Interviewer: The target is RNA polymerase factor sigma-70 from Clostridium: MRIDENNFIENLKKKHPKALNYIVDTYGGLVNTIITNALKSIGDRGLIEECIDDVFIAVWENGYKFIGTRDNFKSWIAGISKYKAIDYFRKNSKRINTEIIDENISDKKDLEEEFINSLESKRLLKLIMTYEEPDKSIFIRKFLLGETSIEISKAIGMTISNINTRIFRGRQKIKKDFYGEKEVL

The starting design is a 92-residue minibinder: SDKAREAMEKILAILRRIKEEGEFDSDLAIEIADDLATVADAMDAAGEPDPDLEEVIQQTLEFLYAVEGEELEDHLDELQRAIDALEEALNQ

Co-folded model of the target and the binder:
């Protein structure tokens, strides 16, 4: 056994190709979960796979900068995943709006493959898009992309206290607006 | 600022009513959160930390999260800490 839990970080810093293979095998599930949760509302499997690949490219290119233990590495790759997902979501939210204009051409294929599972995600995105800034951006980052208040604070320049307040308020409003029509339970 | 003080007075009045009447619902949570956002916005606009406003925000949110989906009677300590933080900030 050449690369393991005790040496993969050191070998990543040395640009050893087997270190990346180990990281893909060990963290691929975590990365896939983060990216899929963030981008499934767009409804483009190829985009999800492309974003996952970009995460591991970034890990390869920036691994020499990593400082910490294995537990810190898990947090580090999760952060890269969220950051890439936000970039992809931003770019391709505009593409979703463009594809709505061309609805007649692609409608049947999209409906057949994603109709039931993507409907809830598209409803949530449509609801969040009705809110004013900064709440729209905060809610996308928190509720669709799973960012922490610290990450959101760094991204948009509001204090953590303000982010936390708006997240709580947003949770209550979204719960009422989104689930009040459907959730009888 | 005058807006932050007014918002804190509204929150304090609501929290005292909750304590006295023993009633809490999601409409009150949204109303408290709206006023709390005014406090947080005023703090951000000032551009520097304000420990009293930070405490108000922290203790009020802690109560709101603690009572969510729970019985009010199990979270009276959190409620009282939020009231105390607001009273302290308003006496400054």
């Amino acid at each position: 056994m050449r690369i393991d839990e005790n040496n993969f970080i050191e070998n990543l810093k040395k640009k050893h190709p087997k270190a990346l293979n180990y990281i893909v095998d060990t963290y691929g599930g975590l990365v896939n979960t983060i990216i899929t949760n963030a981008l499934k509302s767009i409804g483009d499997r190829g985009l999800i796979e492309e974003c996952i690949d970009d995460v591991f490219i970034a890990v390869w290119e920036n691994g020499y900068k990593f400082i910490g233990t294995r537990d810190n590495f898990k947090s580090w790759i999760a952060g890269i995943s969220k950051y890439k997902a936000i970039d992809y979501f931003r770019k391709n939210s505009k593409r979703i709006n463009t594809e709505i204009i061309d609805e007649n051409i692609s409608d049947k294929k999209d409906l057949e493959e994603e109709f039931i599972n993507s409907l809830e995600s598209k409803r949530l995105l449509k609801l969040i898009m009705t809110y004013e800034e900064p709440d729209k951006s905060i809610f996308i980052r928190k509720f669709l992309l799973g960012e922490t208040s610290i990450e959101i604070s760094k991204a948009i320049g509001m204090t953590i206290s303000n982010i936390n307040t708006r997240i709580f308020r947003g949770r209550q409003k979204i719960k009422k607006d989104f689930y009040g029509e459907k959730e009888v339970l | 600022s005058d807006k932050a003080r007014e918002a804190m007075e509204k929150i304090l009045a609501i929290l005292r009513r909750i304590k006295e009447e023993g009633e809490f619902d999601s409409d009150l949570a949204i109303e408290i959160a709206d006023d709390l956002a005014t406090v947080a916005d005023a703090m951000d606009a000032a551009g520097e930390p304000d420990p009293d406003l930070e405490e108000v925000i922290q203790q009020t949110l802690e109560f709101l999260y603690a009572v969510e989906g729970e019985e009010l009677e199990d979270h009276l300590d959190e409620l009282q800490r939020a009231i105390d933080a607001l009273e302290e900030a308003l006496n400054q």

Where do they meet?

Designer: The binder's second and third helices lie against a largely helical stretch of the target, from Thr159 to Lys176. Residues numbered above 92 are always the target's. All structures and binding effects here are predictions, not experimental findings. Each mutant is compared with the parent, the best design so far.

Interviewer: The binder's Leu64 rests against the target's Phe168. Is L64F a gain or a loss?

Designer: A predicted loss. Phe64 still meets Phe168, and the binder's Ala29 picks up Gln172, so the contacts don't explain it.

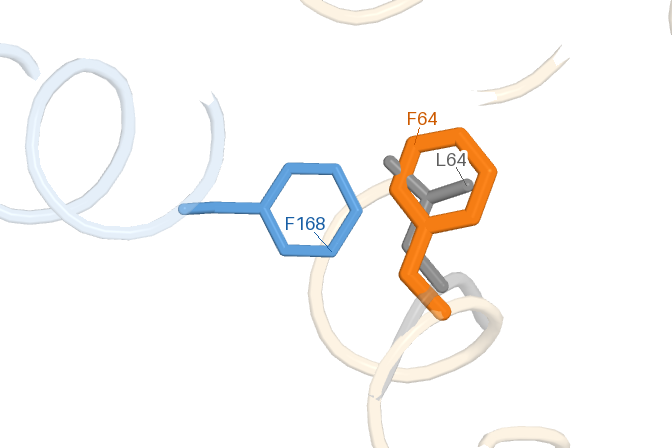
L64F beside Phe168, with the old side chain gray, the new one orange and the target blue. Dashes in these pictures mark polar contacts in a single prediction; the text goes by what most predictions agree on, which may be fewer bonds.

Interviewer: Ala40 sits against Asn162. How would A40F/L64F fare?

Designer: Likely far worse than the parent, with no reliable bound arrangement. Since L64F alone costs less, the added ring at 40 probably crowds the target.

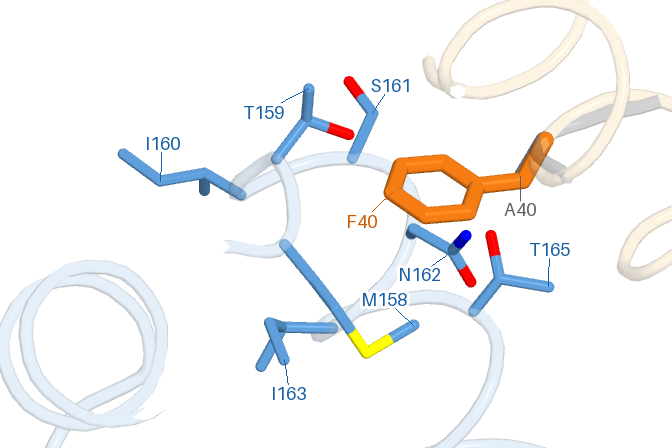
A40F overlaid on the parent's pose near Ser161, Asn162 and Thr165.

Interviewer: Leu36 leans on Thr165. Does L36A leave affinity intact?

Designer: No, predicted affinity drops. Alanine hardly reaches Thr165, and the binder's Asp44 stops packing against Asn162. Leucine's reach seems to matter.

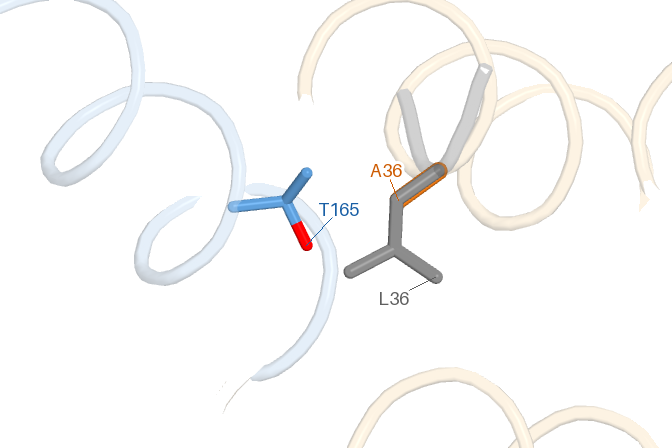
L36A beside Thr165.

Interviewer: L36H/E54H replaces that leucine and Glu54, which hydrogen-bonds to Ser161. Is this a worse binder?

Designer: Yes, far worse in the prediction, and its placement is uncertain. Either histidine could be responsible, by disturbing nonpolar packing or a hydrogen bond.

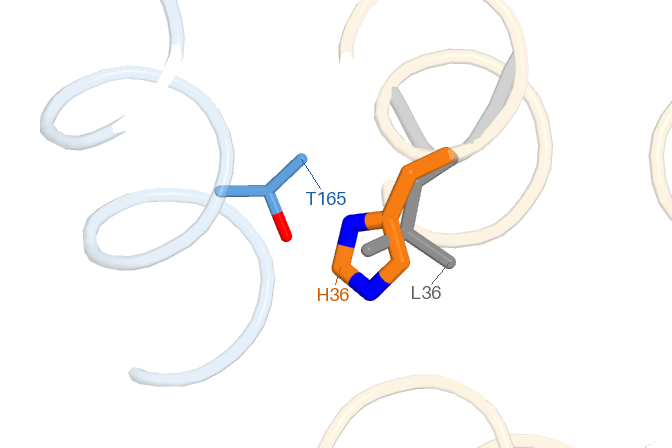
L36H overlaid on the parent's pose near Thr165.

Interviewer: Back to Leu64, against Phe168. Is L64M a gain or a loss?

Designer: A computed loss. Methionine keeps the Phe168 contact, while Ala29 gains Gln172 and the binder's Tyr65 gains Arg171. These contacts offer no clear reason.

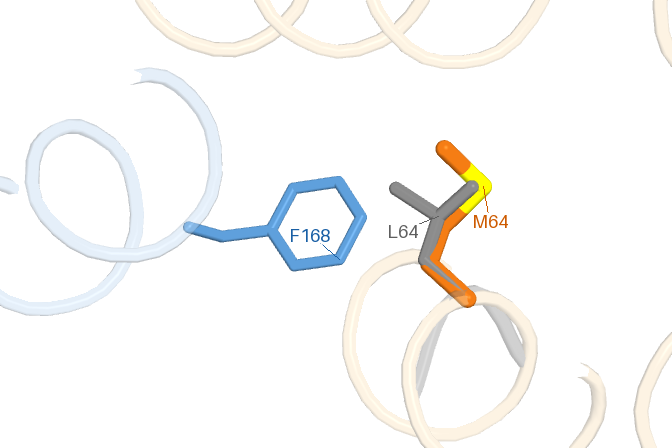
L64M beside Phe168.

Interviewer: Leu61 touches Asn164, Thr165 and Phe168. What if the binder carried L61S?

Designer: It would likely do far worse, with no convincing complex. Small, polar serine presumably leaves a hollow where leucine covered the target's helix.

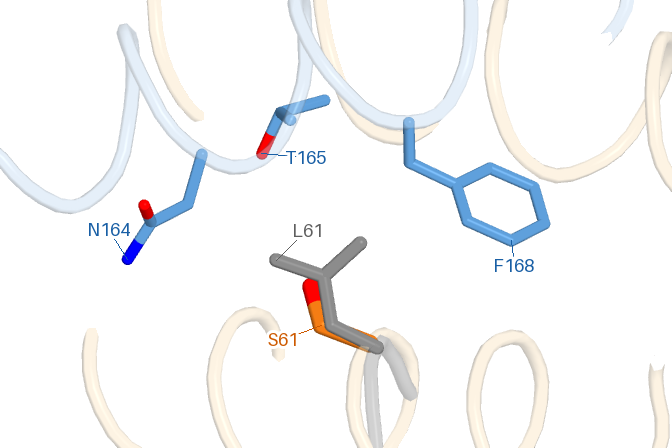
L61S overlaid on the parent's pose near Asn164, Thr165 and Phe168.

Interviewer: Ala33 lies against Phe168 and Arg169. Does affinity survive A33W?

Designer: No, predicted affinity falls steeply, and no dependable pose emerges. Tryptophan probably cannot fit where a methyl group already touches the target.

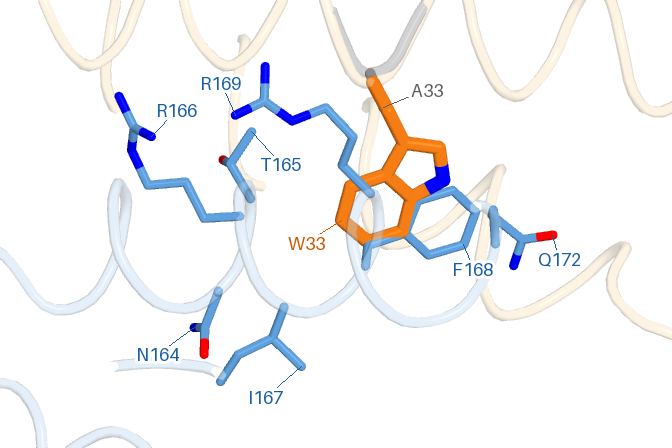
A33W overlaid on the parent's pose near Phe168 and Arg169.

Interviewer: L61I/E68Q changes Leu61 along with Glu68, a loop residue that salt-bridges Arg171 and hydrogen-bonds to Gln172. Is binding worse?

Designer: Yes, it is predicted to be much worse, with the docking unresolved. Isoleucine branches closer to the backbone and glutamine removes a charge, but their effects can't be separated.

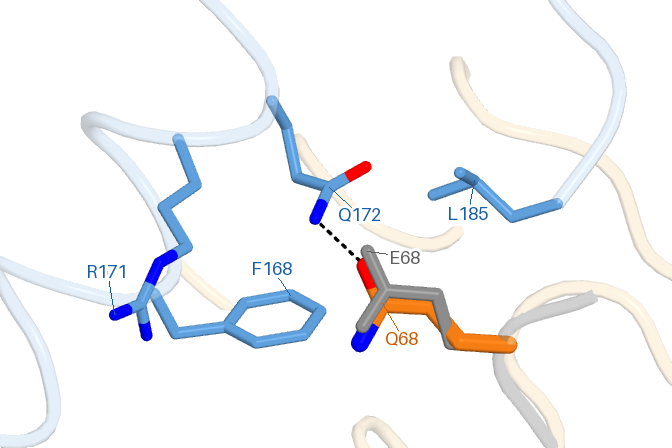
E68Q with Phe168, Arg171, Gln172 and Leu185.

Interviewer: And A33F, at the alanine facing Phe168 and Arg169: gain or loss?

Designer: A large predicted loss, again without a trustworthy pose. An aromatic partner for Phe168 seems useless without room for its ring.

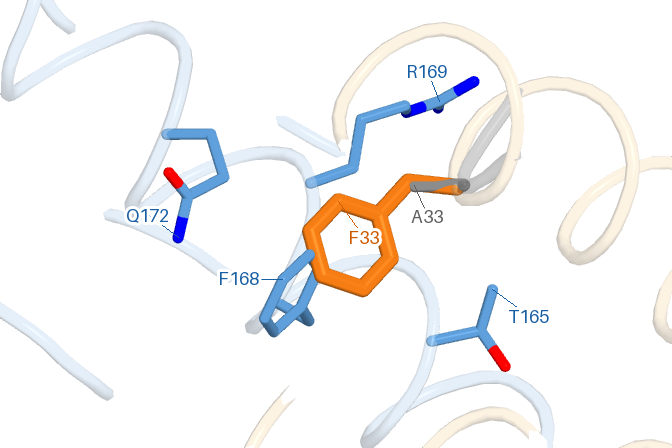
A33F overlaid on the parent's pose near Phe168 and Arg169.

Interviewer: Ala37 only grazes Thr165 and Arg169. How would A37S compare?

Designer: Likely worse than the parent. Serine grazes the same residues, so its hydroxyl may be partly shielded from water without gaining a partner.

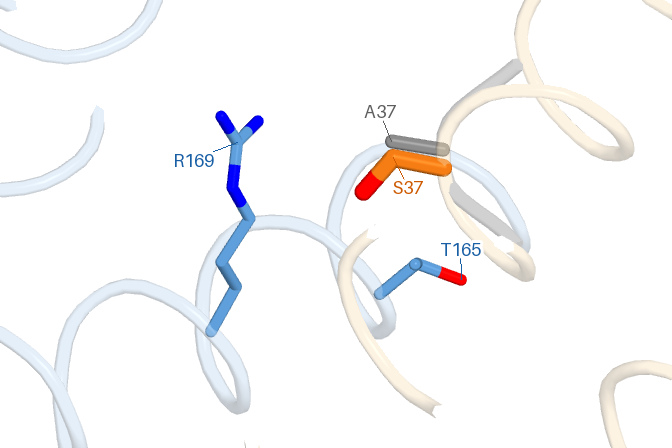
A37S beside Thr165 and Arg169.

Interviewer: Does A33T, at that alanine against Phe168 and Arg169, preserve affinity?

Designer: No, computed affinity drops, though less than with the rings. Threonine keeps both contacts, but even its modest bulk may strain the fit.

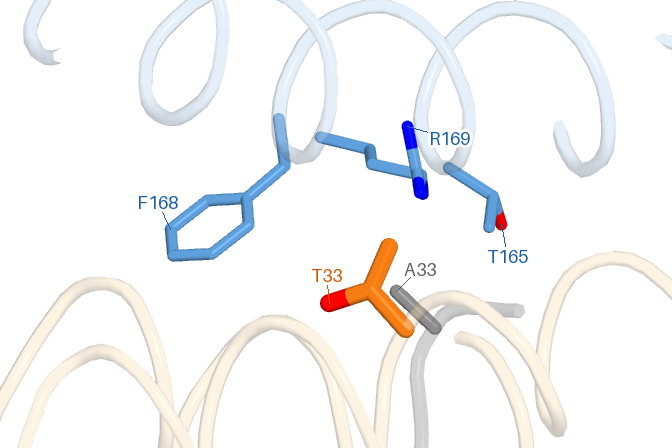
A33T with Thr165, Phe168 and Arg169.

Interviewer: A33D puts an acid in the same spot. Is it a worse binder?

Designer: Yes, far worse as modelled, with no settled placement. Although Arg169 is nearby, burying a charge against Phe168 is probably too costly. The parent is still the starting design.

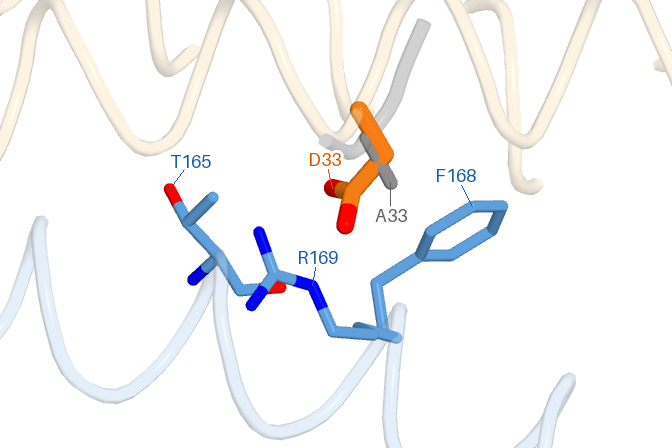
A33D overlaid on the parent's pose near Thr165, Phe168 and Arg169.

Interviewer: Ser26 has no lasting target contact, while Asp41 hydrogen-bonds to Asn162 and salt-bridges Arg166. Is S26R/D41N a gain or a loss?

Designer: A predicted gain, so it becomes the parent. Arg26 salt-bridges Glu181 and hydrogen-bonds to Gln172 and the backbones of Glu181 and Val184. It also lies against Lys176, Leu185 and, despite their like charges, Lys175. The binder's Ala29 now touches Leu185, and its Gly69 makes a backbone hydrogen bond with that residue. Asn41 gives up the salt bridge but hydrogen-bonds to Asn162 and Arg166. Engaging the target's terminal loop plausibly helps, though neither mutation appears alone.

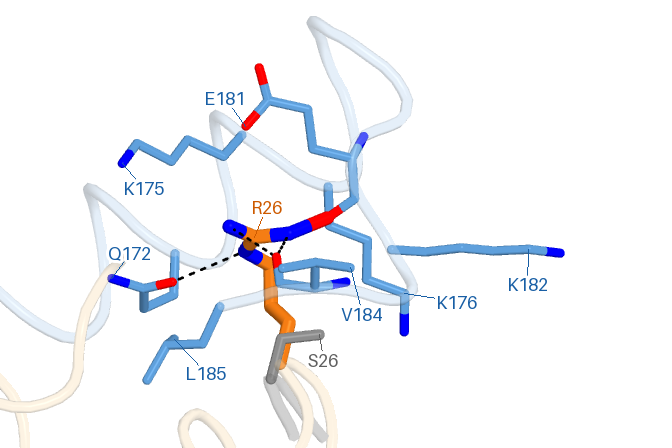
S26R with Gln172, Lys175, Lys176, Glu181, Val184 and Leu185.

Interviewer: Glu68 now salt-bridges Arg171 and Lys175, hydrogen-bonds to Gln172 and touches Leu185. How would E68D fare?

Designer: Likely worse than the new parent. Aspartate keeps Gln172 and Lys175 but loses Arg171 and Leu185, and Ala29 loses Leu185 too. The charge is unchanged, so the shorter reach is the probable cause.

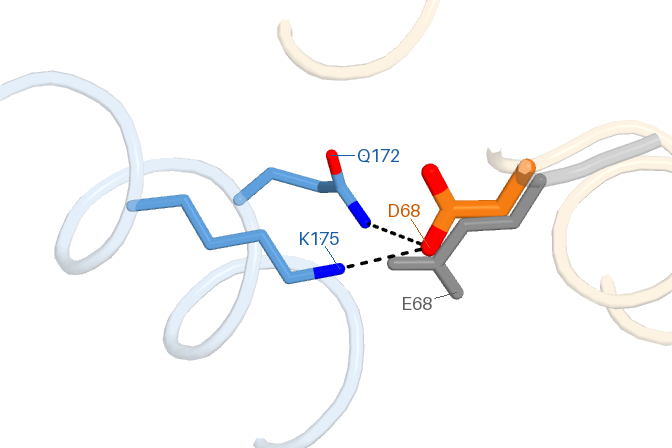
E68D beside Gln172 and Lys175.

Interviewer: Return to Ala37, just brushing Thr165 and Arg169. Does A37V leave affinity intact?

Designer: Predicted affinity actually rises, and the mutation is kept. Valine packs against Thr165, Arg166 and Arg169. Arginines have hydrocarbon stems, and valine's methyl groups seem to fill a gap beside them that serine could not.

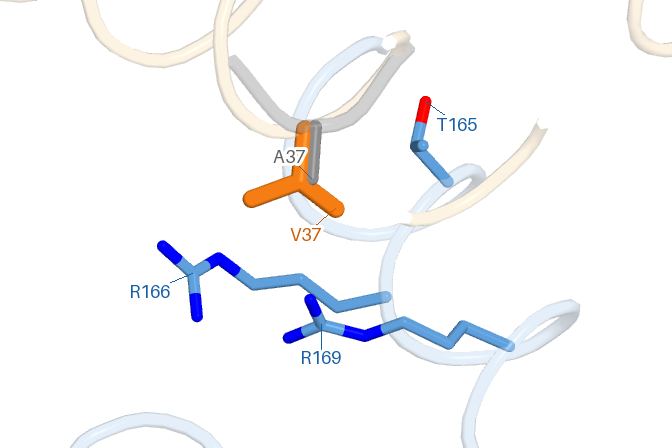
A37V with Thr165, Arg166 and Arg169.

Interviewer: On this parent, does L64M, at the leucine touching Phe168, make a worse binder?

Designer: No, it is predicted to bind better, and it is carried forward. Methionine still touches just Phe168, so the contacts don't explain the reversal. Perhaps the intervening mutations shift the fit in a way that suits its flexible side chain.

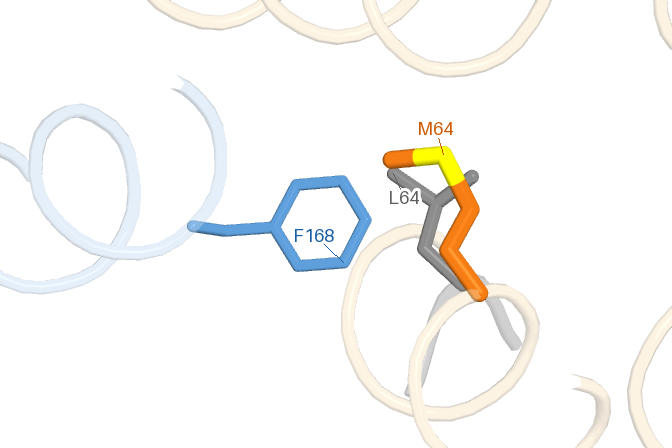
L64M beside Phe168.

Interviewer: Which design is best overall?

Designer: S26R/A37V/D41N/L64M, predicted to bind far better than the start, with a confidently modelled interface: SDKAREAMEKILAILRRIKEEGEFDRDLAIEIADDLVTVANAMDAAGEPDPDLEEVIQQTLEFMYAVEGEELEDHLDELQRAIDALEEALNQ

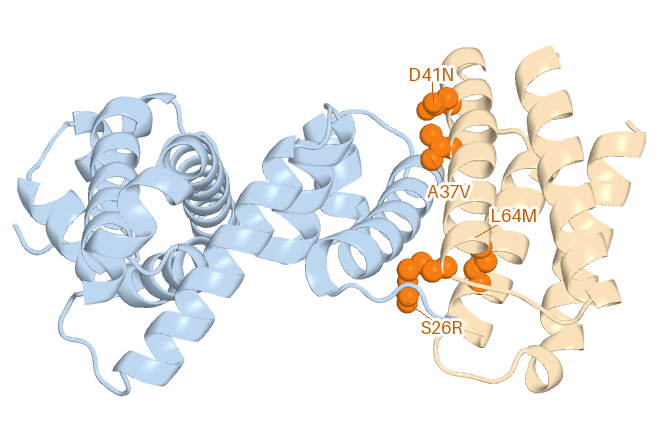
The final complex, with the target pale blue, the binder pale orange and the mutated side chains as orange spheres.

Interviewer: What does this target want from a binder?

Designer: The predictions favor a closely fitted nonpolar center around the target's Thr165 and Phe168. On the binder, that means alanine at 33, leucine at 36 and 61, valine at 37 and a small residue at 40. Methionine at 64 is favored only alongside the other retained mutations.

Around that center, they favor polar groups with enough reach: glutamate at 68 for Arg171 and Lys175, and arginine at 26 for the loop bearing Glu181, paired with asparagine at 41. The binder's Asp27 and Asp34 also keep salt bridges to Lys176 and Arg169, and Asp44 hydrogen-bonds to Thr159 and Asn162, though none of them is varied.

The predictions disfavor bulk or charge at 33, phenylalanine at 40 or 64, serine at 37, and shorter side chains at 36, 61 or 68.